Designing a minibinder against an aldolase from Alphaproteobacteria

A lone phenylalanine stood out at the binding site of this target, an aldolase from Alphaproteobacteria. Together with a valine, a methionine and an isoleucine, it formed a hydrophobic patch on a helical surface otherwise rich in charged side chains.

Target sequence: MSALDDREKALEDKFKHDQELEFRVHARRNRLLGLWAAQELRLPPAEHEAYAKSLVMAEIELHGSDAVVKKLLADFTDRGIEMSDHRVRRHLSECQELARRQVMAEVKG

Starting binder, 80 residues: GPSPEEIRRLRRRAEAAVDKSLNKTIARAMDPSLGEEERAQNDYDYERAAYIYYILHKAFERGEDDPERQRYLEELERMV

In silico complex, binder last:
């Protein structure tokens, strides 16, 4: 295998690793956001993890970051709980920062 | 390349693996007896299952005309 072929393979392997890592951060973010939302929705504690996991699956099926925000706002409305788009988006940003730190610490550790 | 039947079998196998992993990780997430390391491993297992679900979705979202489909199918085969 030539040196050029070895370089191309290494770049492809790095790309796949980076893509998996990036998605891992994304999934962690949505789980953290979902746990916050489950608490604010006053769901039974036993349902919090299932709700958070369902949020990740819904985003994948609906193809967009706005899908998560829209689903959360709909769920709050359905339960008669006042919740603003701004507050949801602020928590999304906070969860993104926290998820990145957690995942990076696990990769380094 | 792989036959339509081989692709359908891979899809079914991946769907089953994801469903099994999600059910297990949800149950473990609600287990109060898990220590810190067990919780971290369970979070990792969940995130891996979510990633497999993502590439499963990408592999079948656009059909045969997607130039990236073969790459997603290869990744899916590797992970399941």
């Amino acid at each position: 295998m030539s040196a050029l072929d070895d370089r191309e393979k290494a770049l492809e392997d790095k790309f796949k690793h980076d893509q998996e890592l990036e998605f891992r951060v994304h999934a962690r973010r949505n789980r953290l956001l979902g746990l916050w939302a489950a608490q604010e929705l006053r769901l039974p504690p036993a349902e919090h993890e299932a709700y958070a996991k369902s949020l990740v699956m819904a985003e994948i099926e609906l193809h967009g970051s706005d899908a998560v925000v829209k689903k959360l706002l709909a769920d709050f409305t359905d339960r008669g709980i006042e919740m603003s788009d701004h507050r949801v988006r602020r928590h999304l940003s906070e969860c993104q920062e926290l998820a990145r730190r957690q995942v990076m610490a696990e990769v380094k550790g | 390349g792989p036959s339509p039947e081989e692709i359908r079998r891979l899809r079914r196998r991946a769907e089953a693996a994801v469903d099994k992993s999600l059910n297990k990780t949800i149950a473990r997430a609600m287990d109060p007896s898990l220590g810190e390391e067990e919780r971290a491993q369970n979070d990792y297992d969940y995130e891996r299952a979510a990633y497999i679900y993502y590439i499963l979705h990408k592999a079948f979202e656009r059909g045969e005309d997607d130039p990236e489909r073969q790459r997603y199918l290869e990744e899916l085969e590797r992970m399941v």

All structures and binding outcomes here were computed, and none was measured. In the starting model, the binder's second helix lay across target Phe23, Val56, Met57 and Ile60, with its acidic side chains facing target Arg24, Arg28 and Arg31. The first helix rested against the target between Glu49 and Met57. Each mutant of the binder was compared with the best design so far, called the reference.

1. With D43K in place, the binder appeared to match the reference in predicted binding. Binder Asp43 had formed a salt bridge with target Arg31, whereas the lysine lay against the like-charged target Arg28. New packing elsewhere, including binder Tyr46 against target Arg31, may have offset the cost. The starting design remained the reference.

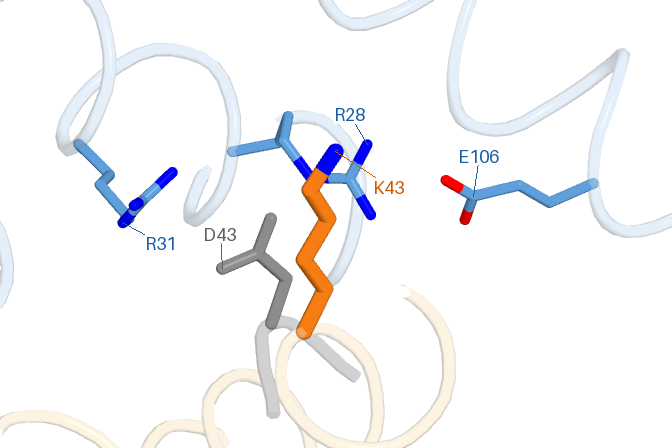
D43K, with the old side chain in gray, the new one in orange, and target Arg28, Arg31 and Glu106 in blue. Here and below, any dashes link polar atoms that lie close in one sampled model; some don't hold up in repeat predictions, and the text doesn't count them.

2. On this prediction, Y46Q+Y54A made binding little different. Binder Tyr46 had touched target Lys53 and Val56 and hydrogen-bonded to the Lys53 backbone; glutamine bonded to target Arg31 instead. The pose shifted, and binder Ala54 kept the contact with target Phe23 while also reaching Ile60. Neither tyrosine seemed essential, but the pair was not kept.

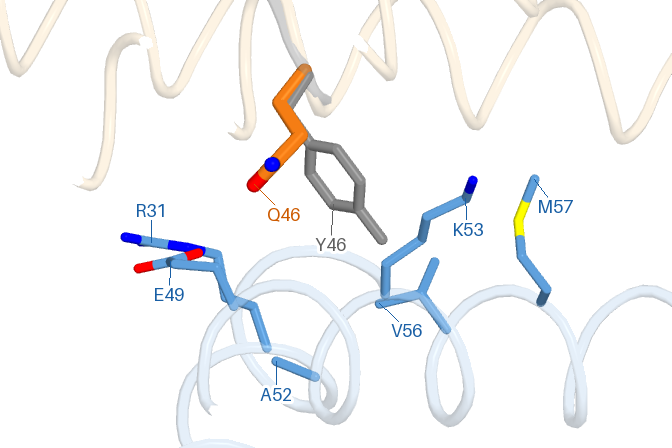
Y46Q near target Arg31, Lys53 and Val56.

3. Next came Y46M+Y54S, and the predicted call was no real change in binding. Binder Met46 left the tyrosine's partners for target Arg31, while binder Ser54 sat against target Phe23 and Ile60. A small residue at position 54 was again tolerated alongside a change at 46, and the reference stood.

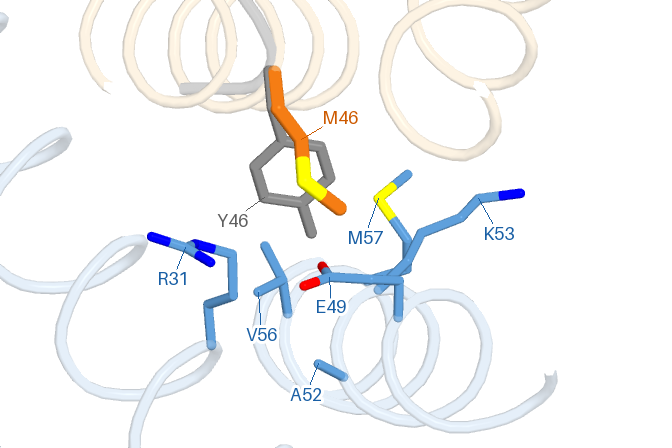
Y46M beside target Arg31, Lys53 and Val56.

4. Consider Y44D+Y46E, which was predicted to worsen binding greatly. Binder Tyr44 had made no consistent target contact, while Tyr46 had leaned on target Lys53 and Val56. The mutant could not be placed reliably. Burying a carboxylate at position 46 may have been costly where neutral side chains were tolerated, though either substitution could have been responsible.

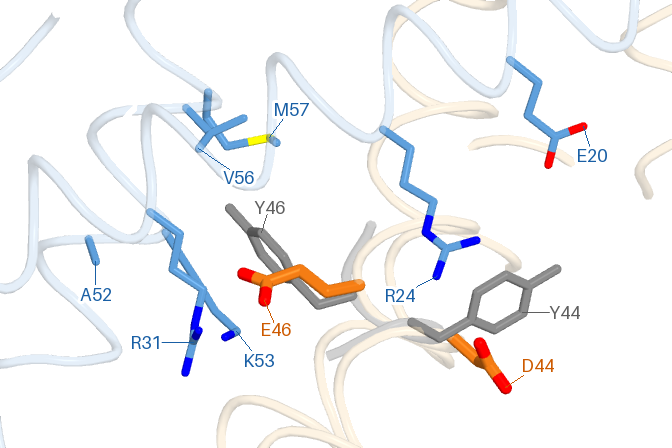
Y44D+Y46E laid onto the earlier pose, near target Arg24, Arg31, Lys53 and Val56.

5. When Y53F was made in this binder, predicted binding stayed put. Phenylalanine preserved the packing of binder Tyr53 against target Met57, Ile60 and Glu61, but lacked the hydroxyl that had hydrogen-bonded to Glu61. That bond probably added little, as is common when water can satisfy the same groups. Tyrosine was retained.

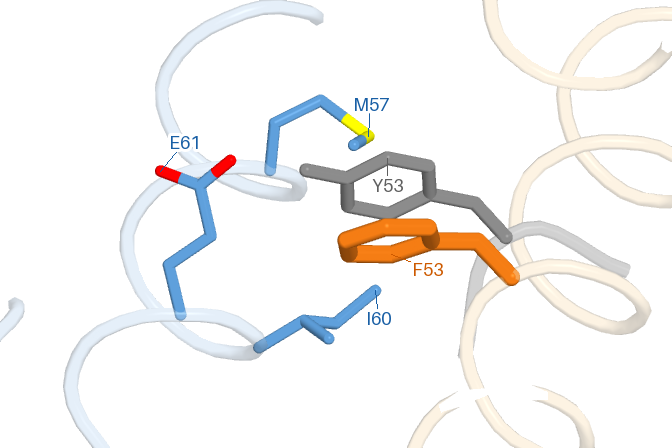
Y53F with target Met57, Ile60 and Glu61.

6. With E47K+E75K in place, the binder was predicted to underperform the reference. Binder Glu47 had formed salt bridges with target Arg24 and Arg28, and binder Glu75 had sat near the like-charged target Glu20. No dependable pose emerged. Facing the arginines with a lysine plausibly outweighed any relief at position 75, although the substitutions were not tested separately.

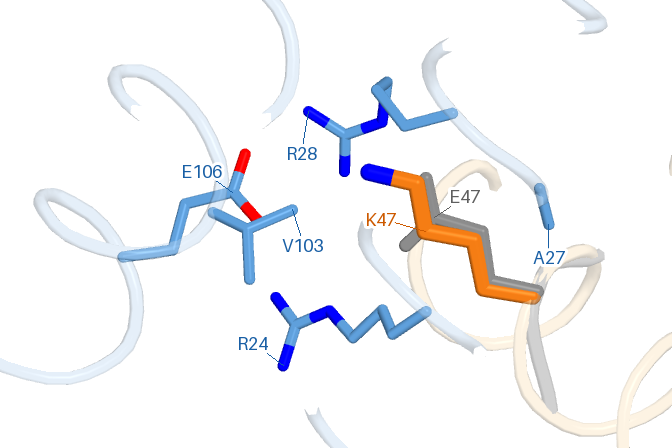
E47K laid onto the earlier pose, near target Arg24, Arg28 and Glu106.

7. On this prediction, M30Q+Y46M made binding stronger, and the mutant became the reference. Binder Met30 had only grazed target Ala46, whereas the glutamine amide hydrogen-bonded to that residue's backbone. Binder Met46 gave up the tyrosine's hydrogen bond and lay against target Arg31 and Lys53, whose long aliphatic stems can suit a flexible nonpolar neighbor. Binder Tyr54 also reached target Ile60, and binder Arg78 paired with target Glu20. That salt bridge had appeared in mutants 2 and 3 without a net gain, and neither substitution could be credited alone.

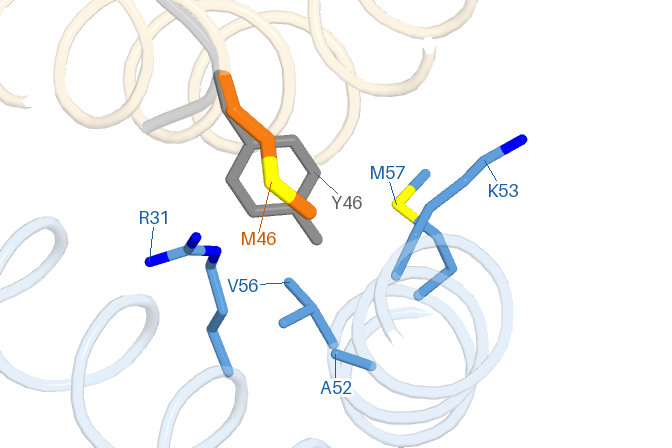
Y46M among target Arg31, Lys53, Val56 and Met57.

8. For Y51K+H57Q, the predicted call was sharply reduced binding. Binder Tyr51 had covered target Glu20 and Phe23, and binder His57 had rested on target Ile60 and His63. The mutant's position on the target was uncertain. Exchanging both rings for flexible polar chains probably removed useful packing around the hydrophobic patch.

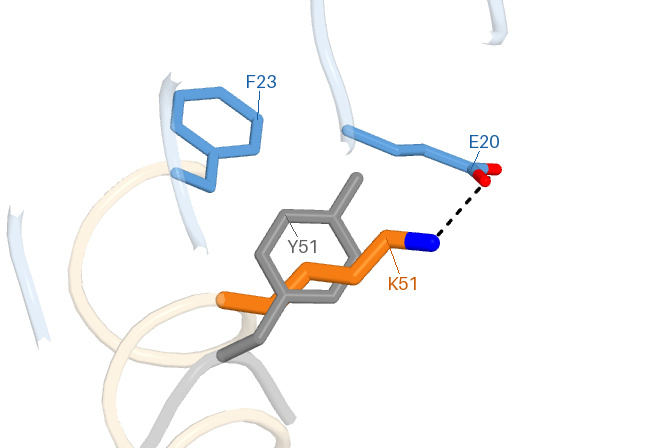
Y51K with target Glu20 and Phe23.

9. Consider A50V+E61T, which left modelled binding about the same. Binder Ala50 had touched only target Phe23, and valine extended to Val56 as well. Meanwhile, binder Thr61 lost the glutamate's hydrogen bond to target His63, and binder Met46 parted from target Arg31. Gains and losses may have cancelled, and neither substitution was carried forward.

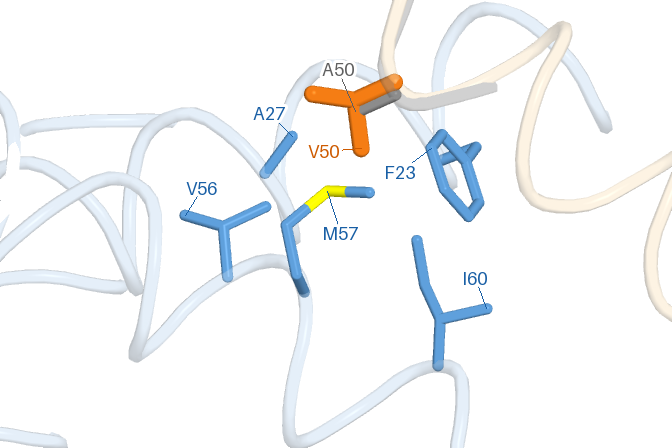
A50V near target Phe23, Ala27 and Val56.

10. When A29N was made, computed binding held steady. Binder Ala29 had rested against target Glu49, and asparagine kept that contact while adding a hydrogen bond. The bond perhaps only repaid the cost of stripping water from the polar groups. The reference kept its alanine.

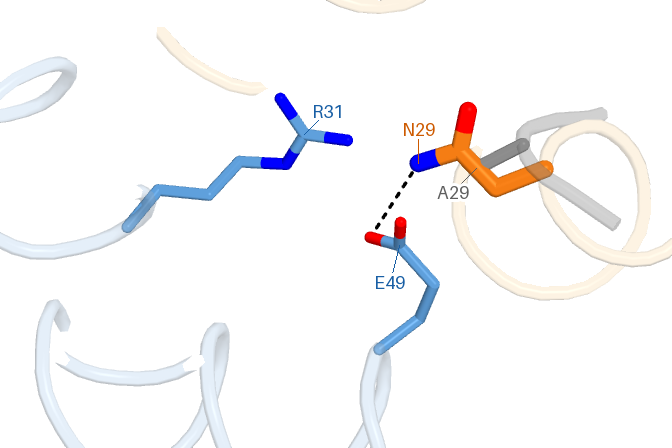
A29N with target Arg31 and Glu49.

11. With Y51F+Y53R in place, the binder fell short of the reference in predicted binding. Binder Phe51 kept the tyrosine's contacts with target Glu20 and Phe23. Binder Arg53 still touched target Met57 and Ile60 and now formed a salt bridge with Glu61, but the bridge from binder Arg78 to target Glu20 disappeared. Since phenylalanine had been tolerated at 53, an aromatic ring may have suited that surface better than a charge, although a cost from Y51F could not be excluded.

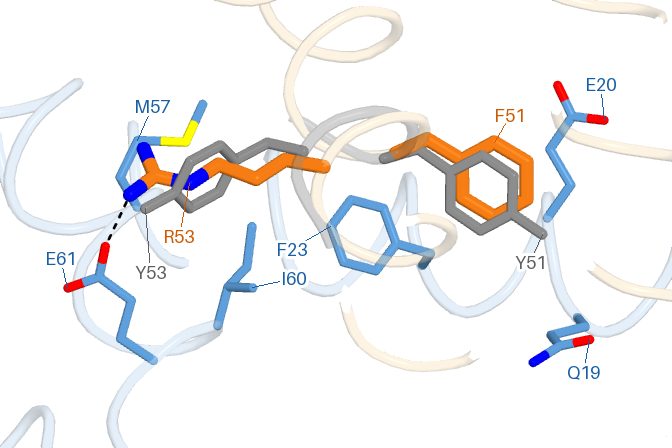
Y51F+Y53R with target Glu20, Phe23, Met57, Ile60 and Glu61.

12. On this prediction, Q30R+Y44M made binding weaker. In the reference, binder Gln30 bonded to the backbone of target Ala46, and binder Tyr44 lay against target Arg24. The mutant gave no trustworthy pose, so disruption of either contact remained only a possible explanation.

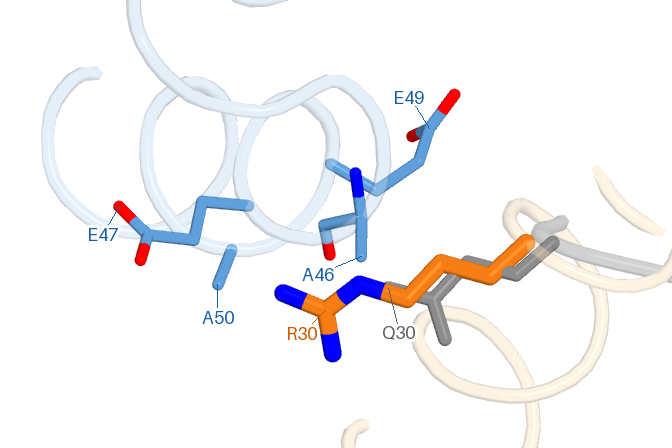
Q30R laid onto the earlier pose, near target Ala46, Glu47 and Glu49.

13. Next came R8E+E47D, and the predicted call was enhanced binding; both substitutions entered the reference. Binder position 8 made no lasting target contact before or after. Binder Asp47 kept the salt bridges to target Arg24 and Arg28 and moved its packing from Arg28 to Arg24, though it also approached the like-charged target Glu106. A shorter acid may lose less freedom on binding, but an indirect effect of R8E was also possible. The contacts did not settle the cause.

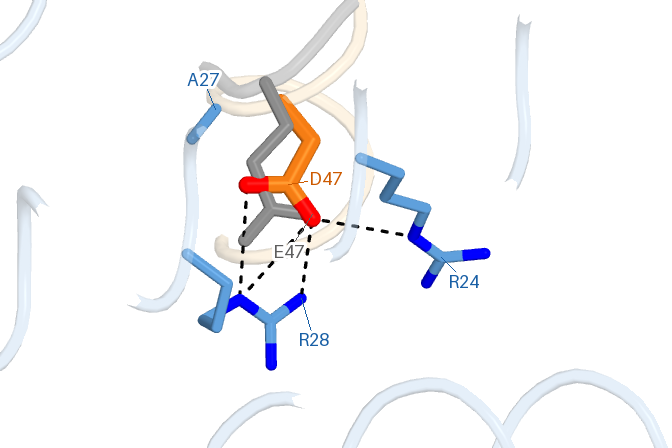
E47D with target Arg24, Ala27 and Arg28.

14. Consider Y54R, which worsened predicted binding. Like the tyrosine before it, binder Arg54 touched target Phe23 and Ile60. Elsewhere, target Glu20 lost both its salt bridge to binder Arg78 and its unfavorable closeness to binder Glu75. Alanine and serine had been tolerated at 54 in double mutants, so a charge beside the hydrophobic patch seemed a likelier cause than the missing ring.

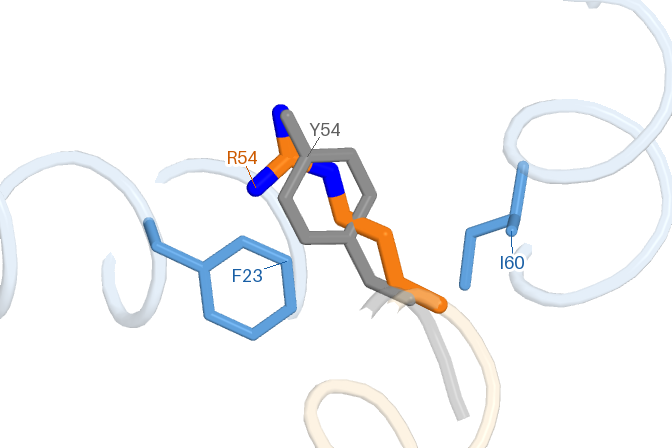
Y54R with target Phe23 and Ile60.

15. When Y44T+Y53D was made, predicted binding went down steeply. Binder Tyr44 had contacted target Arg24, while binder Tyr53 had covered target Met57 and Ile60 and bonded to Glu61. No reliable complex was obtained. Aspartate at 53 would presumably uncover nonpolar surface and repel that glutamate. However, every pair that replaced Tyr44 had fared badly, so its loss may also have mattered.

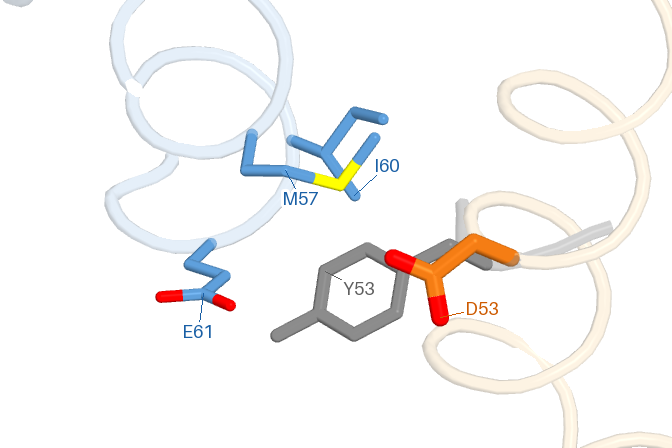
Y53D with target Met57, Ile60 and Glu61.

16. With A50F in place, the binder was predicted to outbind the reference by a wide margin, and it took over that role. Binder Ala50 had reached only target Phe23, whereas the phenyl ring also met Ala27, Lys53, Val56 and Met57. Binder Glu61 regained its hydrogen bond to target His63 as well. This substitution came alone, so the credit was clear. The ring probably filled a hydrophobic hollow that alanine had left open and that valine, in mutant 9, had only partly occupied.

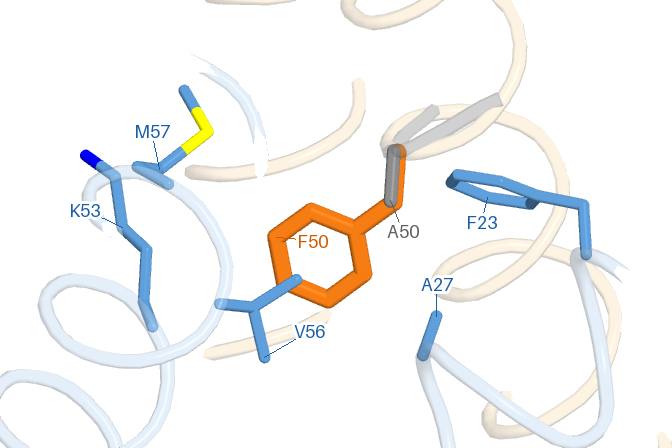
A50F among target Phe23, Ala27, Lys53, Val56 and Met57.

17. On this prediction, I26A made binding weaker. Binder Ile26 had nestled against target Glu49 and Lys53, but alanine merely brushed Glu49. The hydrogen bond from binder Gln30 also moved from the backbone of target Ala46 to that of Pro45. The bulk of isoleucine seemed to help seat the first helix, and it was retained.

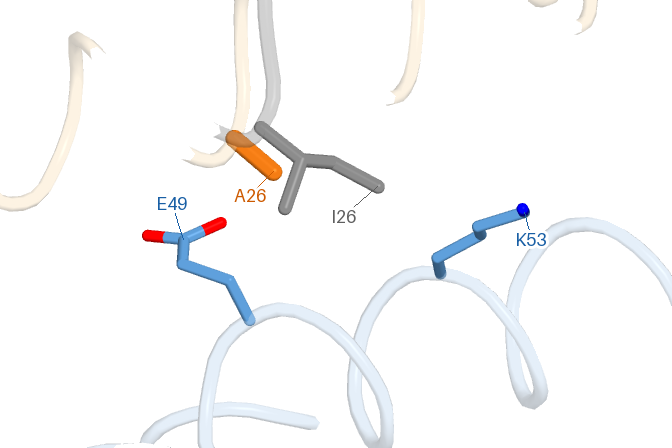
I26A with target Glu49 and Lys53.

The best design overall was mutant 16, which carried R8E+M30Q+Y46M+E47D+A50F and was predicted to bind far better than the start.

Final sequence: GPSPEEIERLRRRAEAAVDKSLNKTIARAQDPSLGEEERAQNDYDMDRAFYIYYILHKAFERGEDDPERQRYLEELERMV

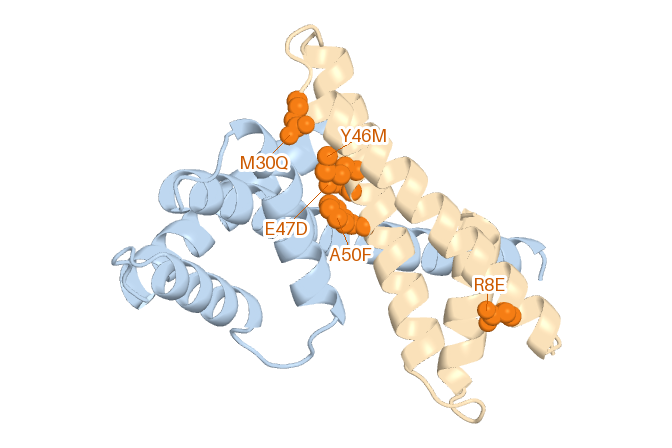
The final complex, with the target in pale blue, the binder in pale orange, and side chains that differ from the start as orange spheres.

Against this target, the predictions favored a hydrophobic center on the binder's second helix. The clearest preference was for a large aromatic side chain at binder position 50, between target Phe23, Val56 and Met57. Either tyrosine or phenylalanine served at binder position 53, and the rings of binder Tyr44, Tyr51 and His57 seemed worth keeping, though that evidence came only from paired substitutions.

Around this center, the predictions favored a bulky nonpolar residue at binder position 26 and an acid at 47, facing target Arg24 and Arg28. Binder Asp47 did well together with Glu8, as did Gln30 together with Met46. Binder positions 29, 43 and 61 looked more forgiving, and an extra hydrogen bond did not ensure a gain. The models argued against arginine at binder position 54 and against trimming Ile26 to alanine. With less certainty, because other substitutions came along, they also disfavored a positive charge at 30, 47 or 51, an acid at 46, and either charge at 53.